The starting design is a 69-residue minibinder set against a eukaryotic diphosphoinositol-polyphosphate diphosphatase.

Target sequence: MENLEQDDQEQLFIPPLNFAMVAPGVYRSGYPNKKNFPFLKKMGLKSILYLCPEAYPDENLEFLEKYGIKLLHFGINGNKEPFVEIPPHVIRNALVDLLDVRNHPVMIHCNKGKHRTGCLVGCLRKSQQWSLAYIFDEYRRFAGSKVRILDQQFIELFNLDIPYEPKYKPSWL

Starting binder: VVFFVQLDDGAVFQLERVDDDDDDDGDGDDQYQLVFSPRDASDFEEYLERFSEVFQAFLAGDDVFVIFQ

Co-folded model of the target and the binder:
Amino acid sequence: MENLEQDDQEQLFIPPLNFAMVAPGVYRSGYPNKKNFPFLKKMGLKSILYLCPEAYPDENLEFLEKYGIKLLHFGINGNKEPFVEIPPHVIRNALVDLLDVRNHPVMIHCNKGKHRTGCLVGCLRKSQQWSLAYIFDEYRRFAGSKVRILDQQFIELFNLDIPYEPKYKPSWL
Amino acid sequence: VVFFVQLDDGAVFQLERVDDDDDDDGDGDDQYQLVFSPRDASDFEEYLERFSEVFQAFLAGDDVFVIFQ
Repeated sequence: MENLEQDDQEQLFIPPLNFAMVAPGVYRSGYPNKKNFPFLKKMGLKSILYLCPEAYPDENLEFLEKYGIKLLHFGINGNKEPFVEIPPHVIRNALVDLLDVRNHPVMIHCNKGKHRTGCLVGCLRKSQQWSLAYIFDEYRRFAGSKVRILDQQFIELFNLDIPYEPKYKPSWL
Repeated sequence: VVFFVQLDDGAVFQLERVDDDDDDDGDGDDQYQLVFSPRDASDFEEYLERFSEVFQAFLAGDDVFVIFQ
């Protein structure tokens, strides 16, 4: 008998913290770790859209390489301090990749899946022509008690000139 | 703490409250871990969509039913 395959009987799938579906083929979460890898494999991800500025950990990179998952790295700092702002061009470039079905299924994540992820998702919803009230409802739902006015301002002021490839845009856009 | 939430078609999934850490993104806020067992589902994406809808209703404070402990 070859090496025993993983015993998947009765296996629990554990999503990363704050996991949710954004749209068909698009997901969001907090930072995945080793206990989440069976779940990520089951999802059949083609890519992870990673928003933290730090290098992705070696353990996570090994997992991605093993299963052919592409890392789309758009490192940004959050809107925490008066002089630390999310660069709109980074979000715009991330949206180009996010709005390309060749990268789907894709999972967006930052540290907790709230603020930087919430900014990106909020800008996505603007591209879908959602009202700001509906967009901010979704942002606040995930941010909970940690809503940041600067994140909502970023979403409100974001320019929708996103040069995605129309041929590969999602059907739900 | 563990919450069991039942969908109107009888499907059940489990939420577990997880201790928060003190980092710049989360700053002492609660985090929630979804935990579910595999089922004979023909469409894993469909299960994820249904569970995501219930999770977001829970986050919004809408009526979700805690059916089991």

The binder's third strand pairs with the target's backbone at F13. Its helix lies across target M21, F39, M43 and F142, while an acidic loop faces target K112, K114 and K146. All structures and binding effects here, however plausible, are computed, not measured. Each step mutates the baseline, the best design so far.

## Step 1: D24N and Q56F

What follows from D24N in the acidic loop and Q56F in the helix? The modelled interface deteriorates, and the starting design stays. D24 had a backbone hydrogen bond to target R148, and Q56 hydrogen-bonded to target R141, which a phenylalanine side chain cannot do. The variant cannot be placed reliably, and either mutation could be responsible.

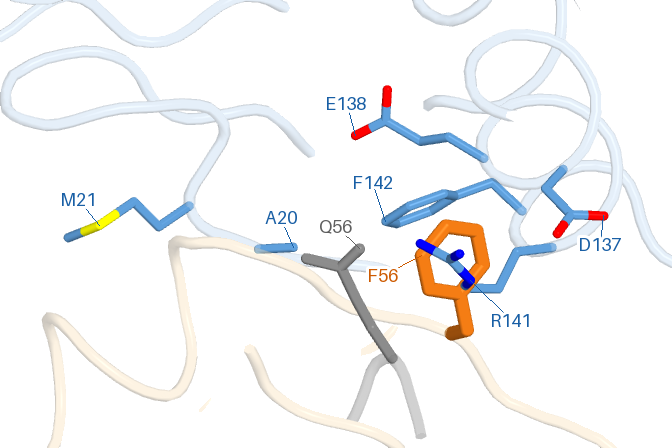
Q56F overlaid on the earlier pose near target R141 and F142, with the old side chain gray, the new orange and target residues blue. Throughout, dashed lines are the polar contacts of just the one model drawn; the discussion ignores those that don't recur across predictions.

## Step 2: Q31N

Does shortening a third-strand amide with Q31N matter? Predicted affinity is higher, making this the baseline. Glutamine rested against target L17 and K112, whereas asparagine hydrogen-bonds to target N18 and K114. The shorter reach probably positions its amide better, outweighing a lost contact between binder Q56 and target R141.

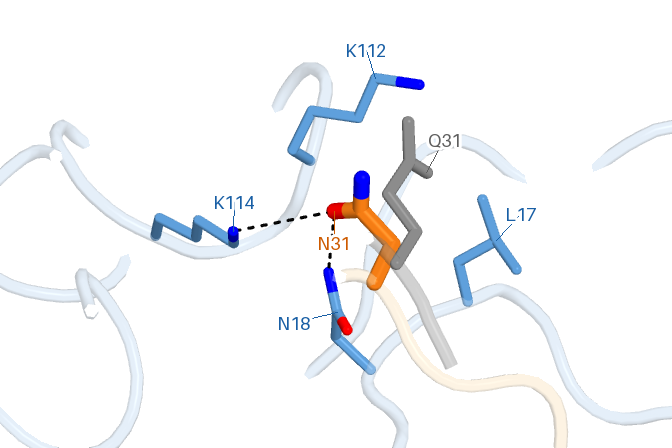
Q31N with target L17, N18, K112 and K114.

## Step 3: F55H

How does F55H, exchanging rings in the helix, fare? The modelled interface deteriorates sharply, so F55 stays. Phenylalanine lay against target N18 and F19, and histidine yields no dependable binding pose. A smaller, more polar ring probably suits this patch poorly.

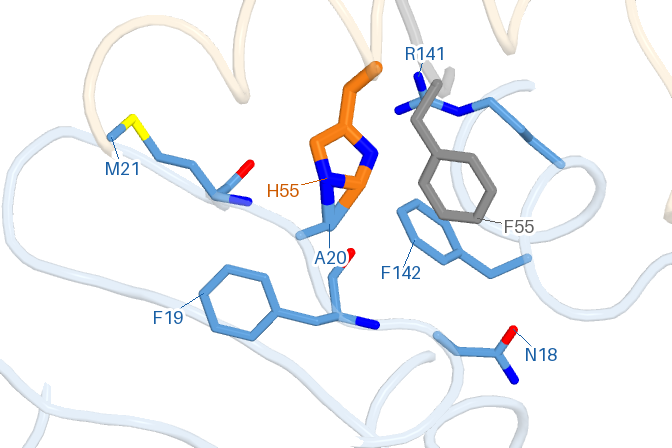
F55H near target N18, F19 and A20.

## Step 4: E45M and E49R

What if the helix trades two acids through E45M and E49R? Predicted affinity is about the same, and neither is kept. E45 touched target M21 and hydrogen-bonded to the G25 backbone. Methionine instead meets target Y27, which binder L48 loses, possibly an even trade. R49 leans on target M21 as glutamate did.

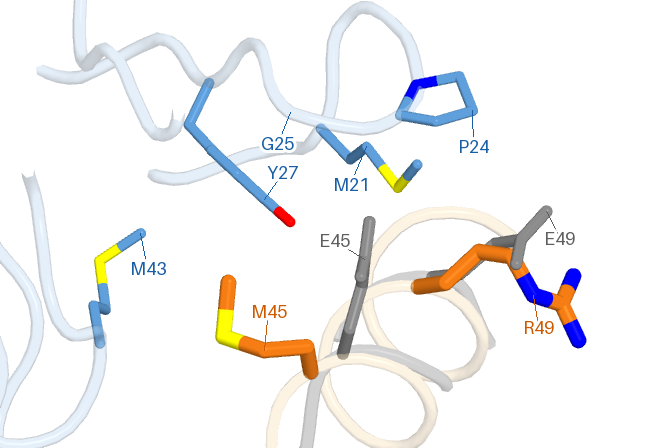
E45M and E49R with target M21, G25 and Y27.

## Step 5: F36L and E45M

And if E45M accompanies F36L in the third strand? The modelled interface improves, and both enter the baseline. L36 retains backbone pairing with target F13 and contact with P15 and F39, though its side chain leaves F13 in this model. M45 again takes target Y27 from L48. Elsewhere, binder D25 gains a salt bridge to target K146, and Q56 reaches target A20. Leucine may fit better, but neither mutation is tested alone.

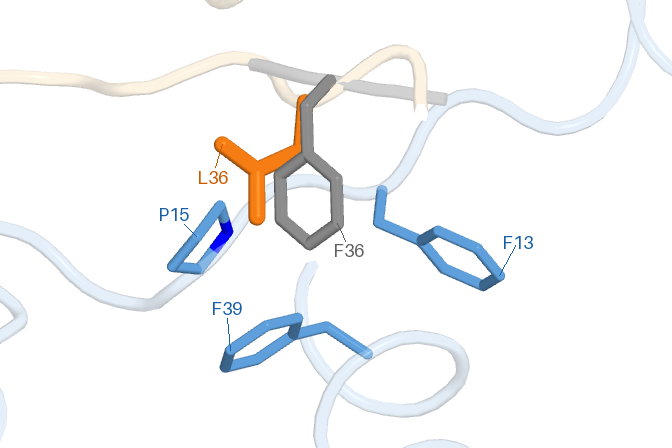
F36L with target F13, P15 and F39.

## Step 6: E49P and A60L

What do E49P and A60L do in the helix? Predicted affinity is far lower, and both are dropped. E49 touched target M21 and A60 touched target R141, but the variant has no trustworthy placement. Proline may disrupt the helix, leucine may crowd R141, or both.

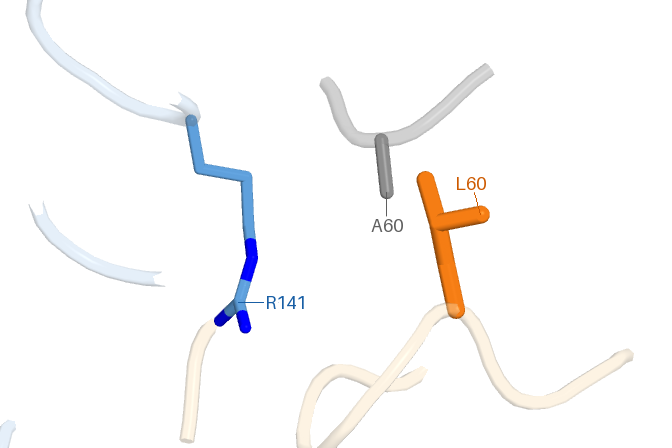
A60L overlaid on the earlier pose beside target R141.

## Step 7: D27S, P38E and L48E

How do D27S, P38E and L48E act across loop, strand and helix? The modelled interface deteriorates greatly, leaving the baseline unchanged. D27 only grazed target K146, P38 met F13, and L48 nestled among F19, F39 and M43. No reliable pose emerges. Burying charge at 48 is a plausible cause, though not an isolated one.

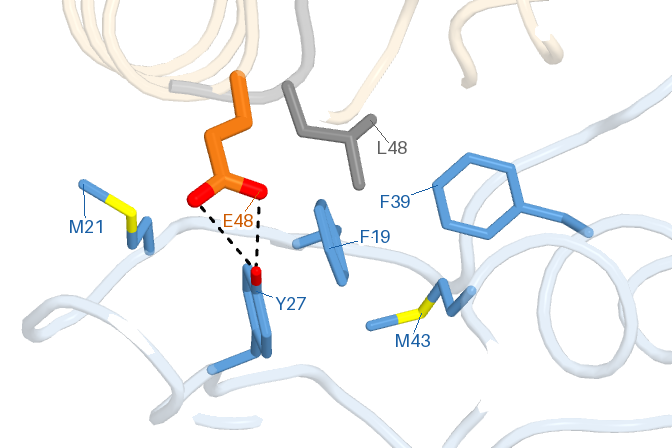
L48E among target F19, Y27, F39 and M43.

## Step 8: F4E, V35I and P38I

What comes of the strand mutations F4E, V35I and P38I? Predicted affinity is higher, and all three carry forward. Neither residue at position 4 contacts the target consistently. I35 adds target I14 to its L12 contact. I38 still meets target F13 and now pairs with the Q11 backbone, plausibly because isoleucine has the backbone NH that proline lacks. Binder F51 loses target F19. Credit belongs to the set.

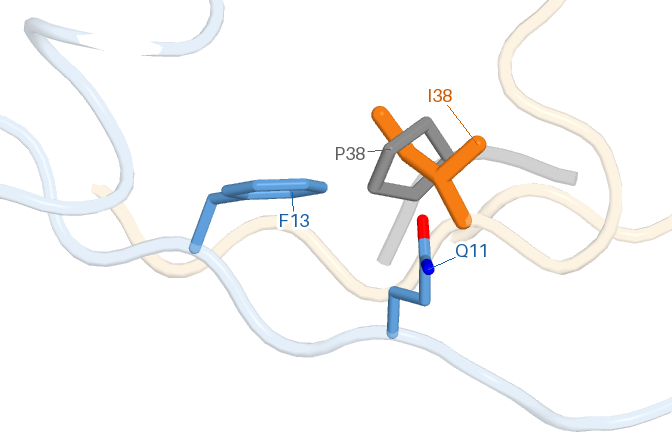
P38I with target Q11 and F13.

## Step 9: A41P

Does A41P change things in the loop before the helix? The modelled interface holds level, so alanine stays. Both residues merely brush target Q11 and K42. Binder F51 regains target F19 while M45 loses target M43, perhaps cancelling out.

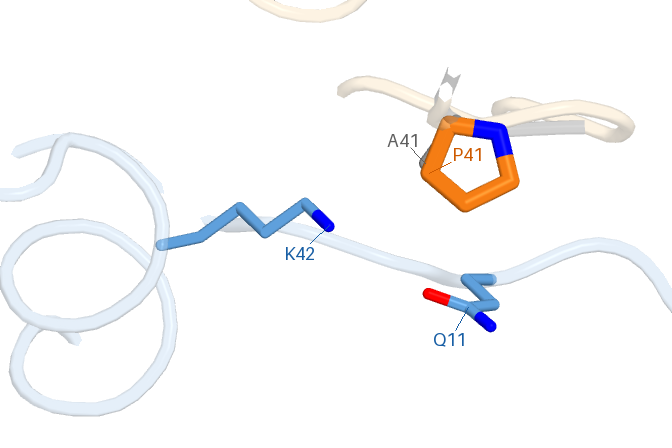
A41P near target Q11 and K42.

## Step 10: L36M and L59I

What about L36M in the strand with L59I in the helix? Predicted affinity hardly moves, and the leucines remain. M36 keeps leucine's contacts and adds target P15, while I59 still meets target R141 and F142. Binder Q56 loses its hydrogen bond to R141. Both positions seem to tolerate similar hydrophobic side chains.

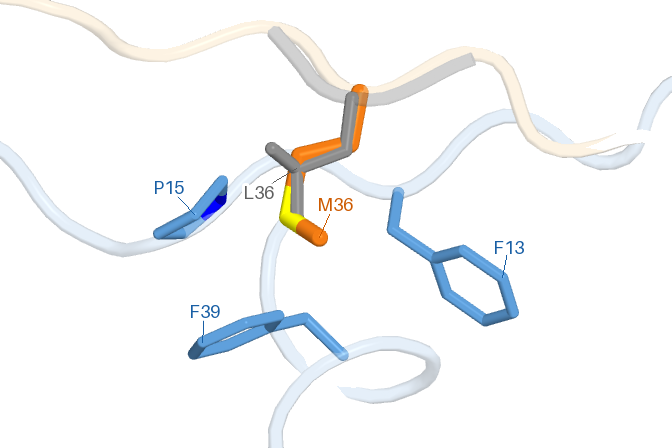
L36M with target F13, P15 and F39.

## Step 11: F55E

How does F55E fare in the helix? Predicted affinity is much lower, and phenylalanine is retained. Its ring covered target N18, F19 and A20, whereas the glutamate variant cannot be placed with confidence. Together with histidine's result, this suggests the site needs a large nonpolar side chain.

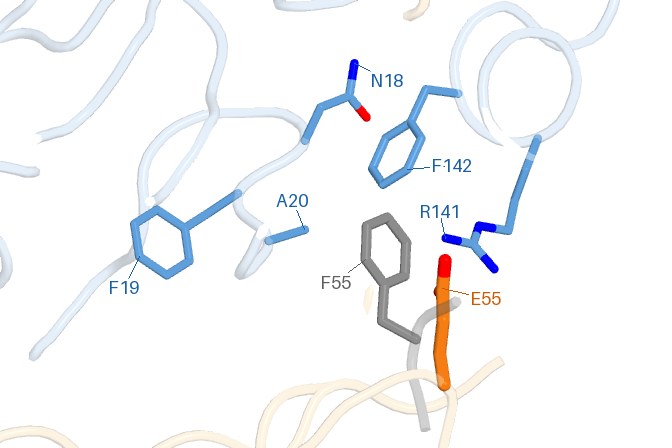
F55E near target N18, F19 and A20.

## Step 12: D29L

What does D29L do in the acidic loop? The modelled interface is comparable, and D29 stays. Aspartate formed a salt bridge with target K114 and touched K146, while leucine only skims these and S145. The bridge apparently contributes little, perhaps because water competes for it.

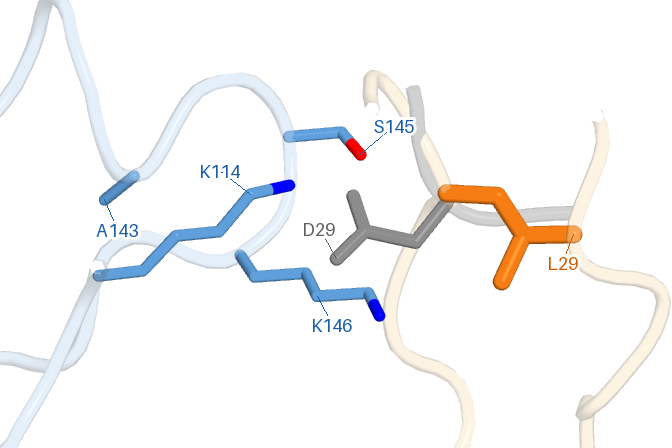
D29L with target K114, S145 and K146.

## Step 13: R39K

Does R39K matter just after the third strand? Predicted affinity is essentially unchanged, so arginine remains. It hydrogen-bonded to the backbone of target D8 and formed a salt bridge with E10. Lysine only grazes target Q9 and E10, and binder Q56 loses target A20. The contacts do not explain why this costs so little.

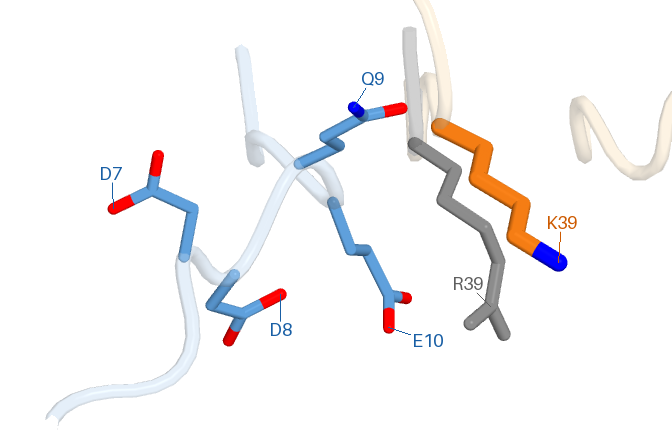
R39K with target D8, Q9 and E10.

## Step 14: R39K, A41P and E49R

What happens when R39K, A41P and E49R are combined? The modelled interface is neither better nor worse, and the baseline stands. K39 touches target E10 without arginine's polar bonds, P41 meets target K42, and R49 keeps target M21. These positions appear permissive even together.

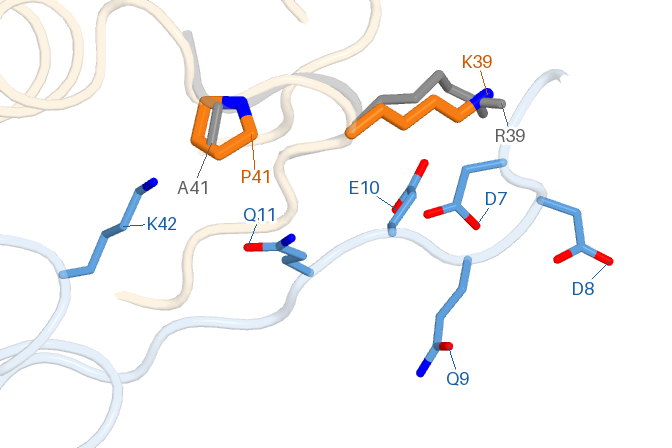
R39K and A41P with target D8, E10, Q11 and K42.

## Step 15: N31P, Q33D and Q56E

How do N31P and Q33D in the strand combine with Q56E in the helix? Predicted affinity is far lower, and none is kept. N31 hydrogen-bonded to target N18 and K114, Q33 to the P15 backbone, and Q56 to R141 and the M21 backbone. Each replacement removes a side-chain hydrogen-bond donor, which may explain the lack of a credible pose, but their effects cannot be separated.

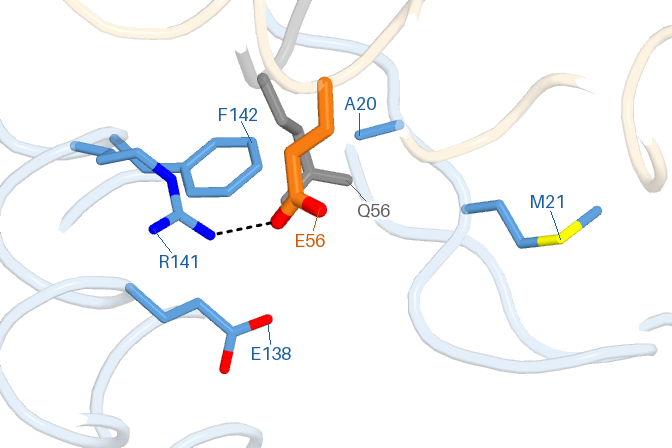
Q56E near target A20, M21, R141 and F142.

## Step 16: R50K

What is the effect of R50K in the helix? The modelled interface is much the same, and R50 stays. Neither side chain engages the target consistently, which probably explains the indifference, although binder M45 loses target M43.

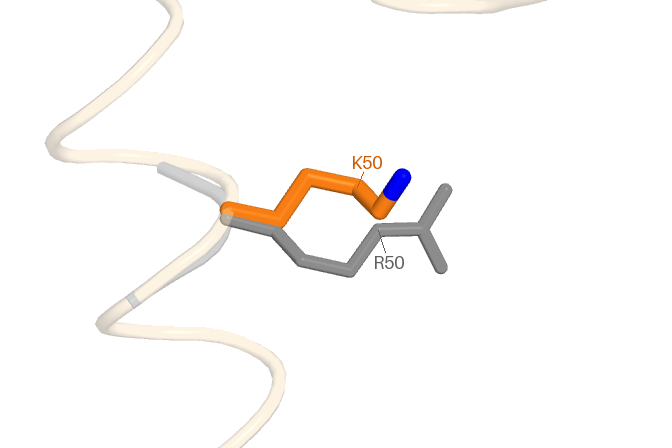
R50K, with no target residue close enough to draw.

## What the target wants

The best design is the baseline from step 8, carrying F4E, Q31N, V35I, F36L, P38I and E45M. Its predicted affinity is far higher than the starting design's.

Final binder: VVFEVQLDDGAVFQLERVDDDDDDDGDGDDNYQLILSIRDASDFMEYLERFSEVFQAFLAGDDVFVIFQ

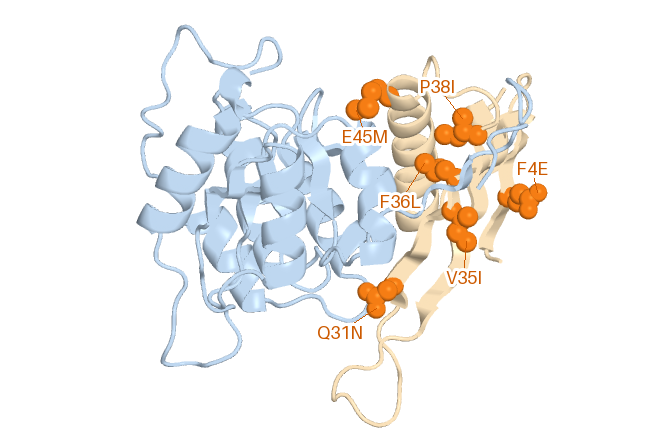
The final complex, with target pale blue, binder pale orange and mutated side chains as orange spheres.

The predictions favor a binder strand whose backbone pairs with target Q11, F13 and N18 through positions 38, 36 and 32. Along it, they favor aliphatic side chains at 35, 36 and 38 against target L12, I14, F13 and F39, and a short amide at 31 for target N18 and K114.

On the helix, the favored design sets hydrophobic F44, M45 and L48 against the patch formed by target F19, Y27, F39 and M43. F55, covering target N18 to A20, has the clearest individual support. Binder S52 and Q56 hydrogen-bond to the target's M21 backbone, while Q56, L59 and A60 meet target R141. Binder positions 29, 39, 41, 49 and 50 tolerate some variation.

Above all, the predictions argue against polar or charged replacements at 55. Less certainly, since these come only in combinations, they discourage charge at 48, proline at 31 or 49, acids at 33 or 38, bulk at 60, and replacing Q56.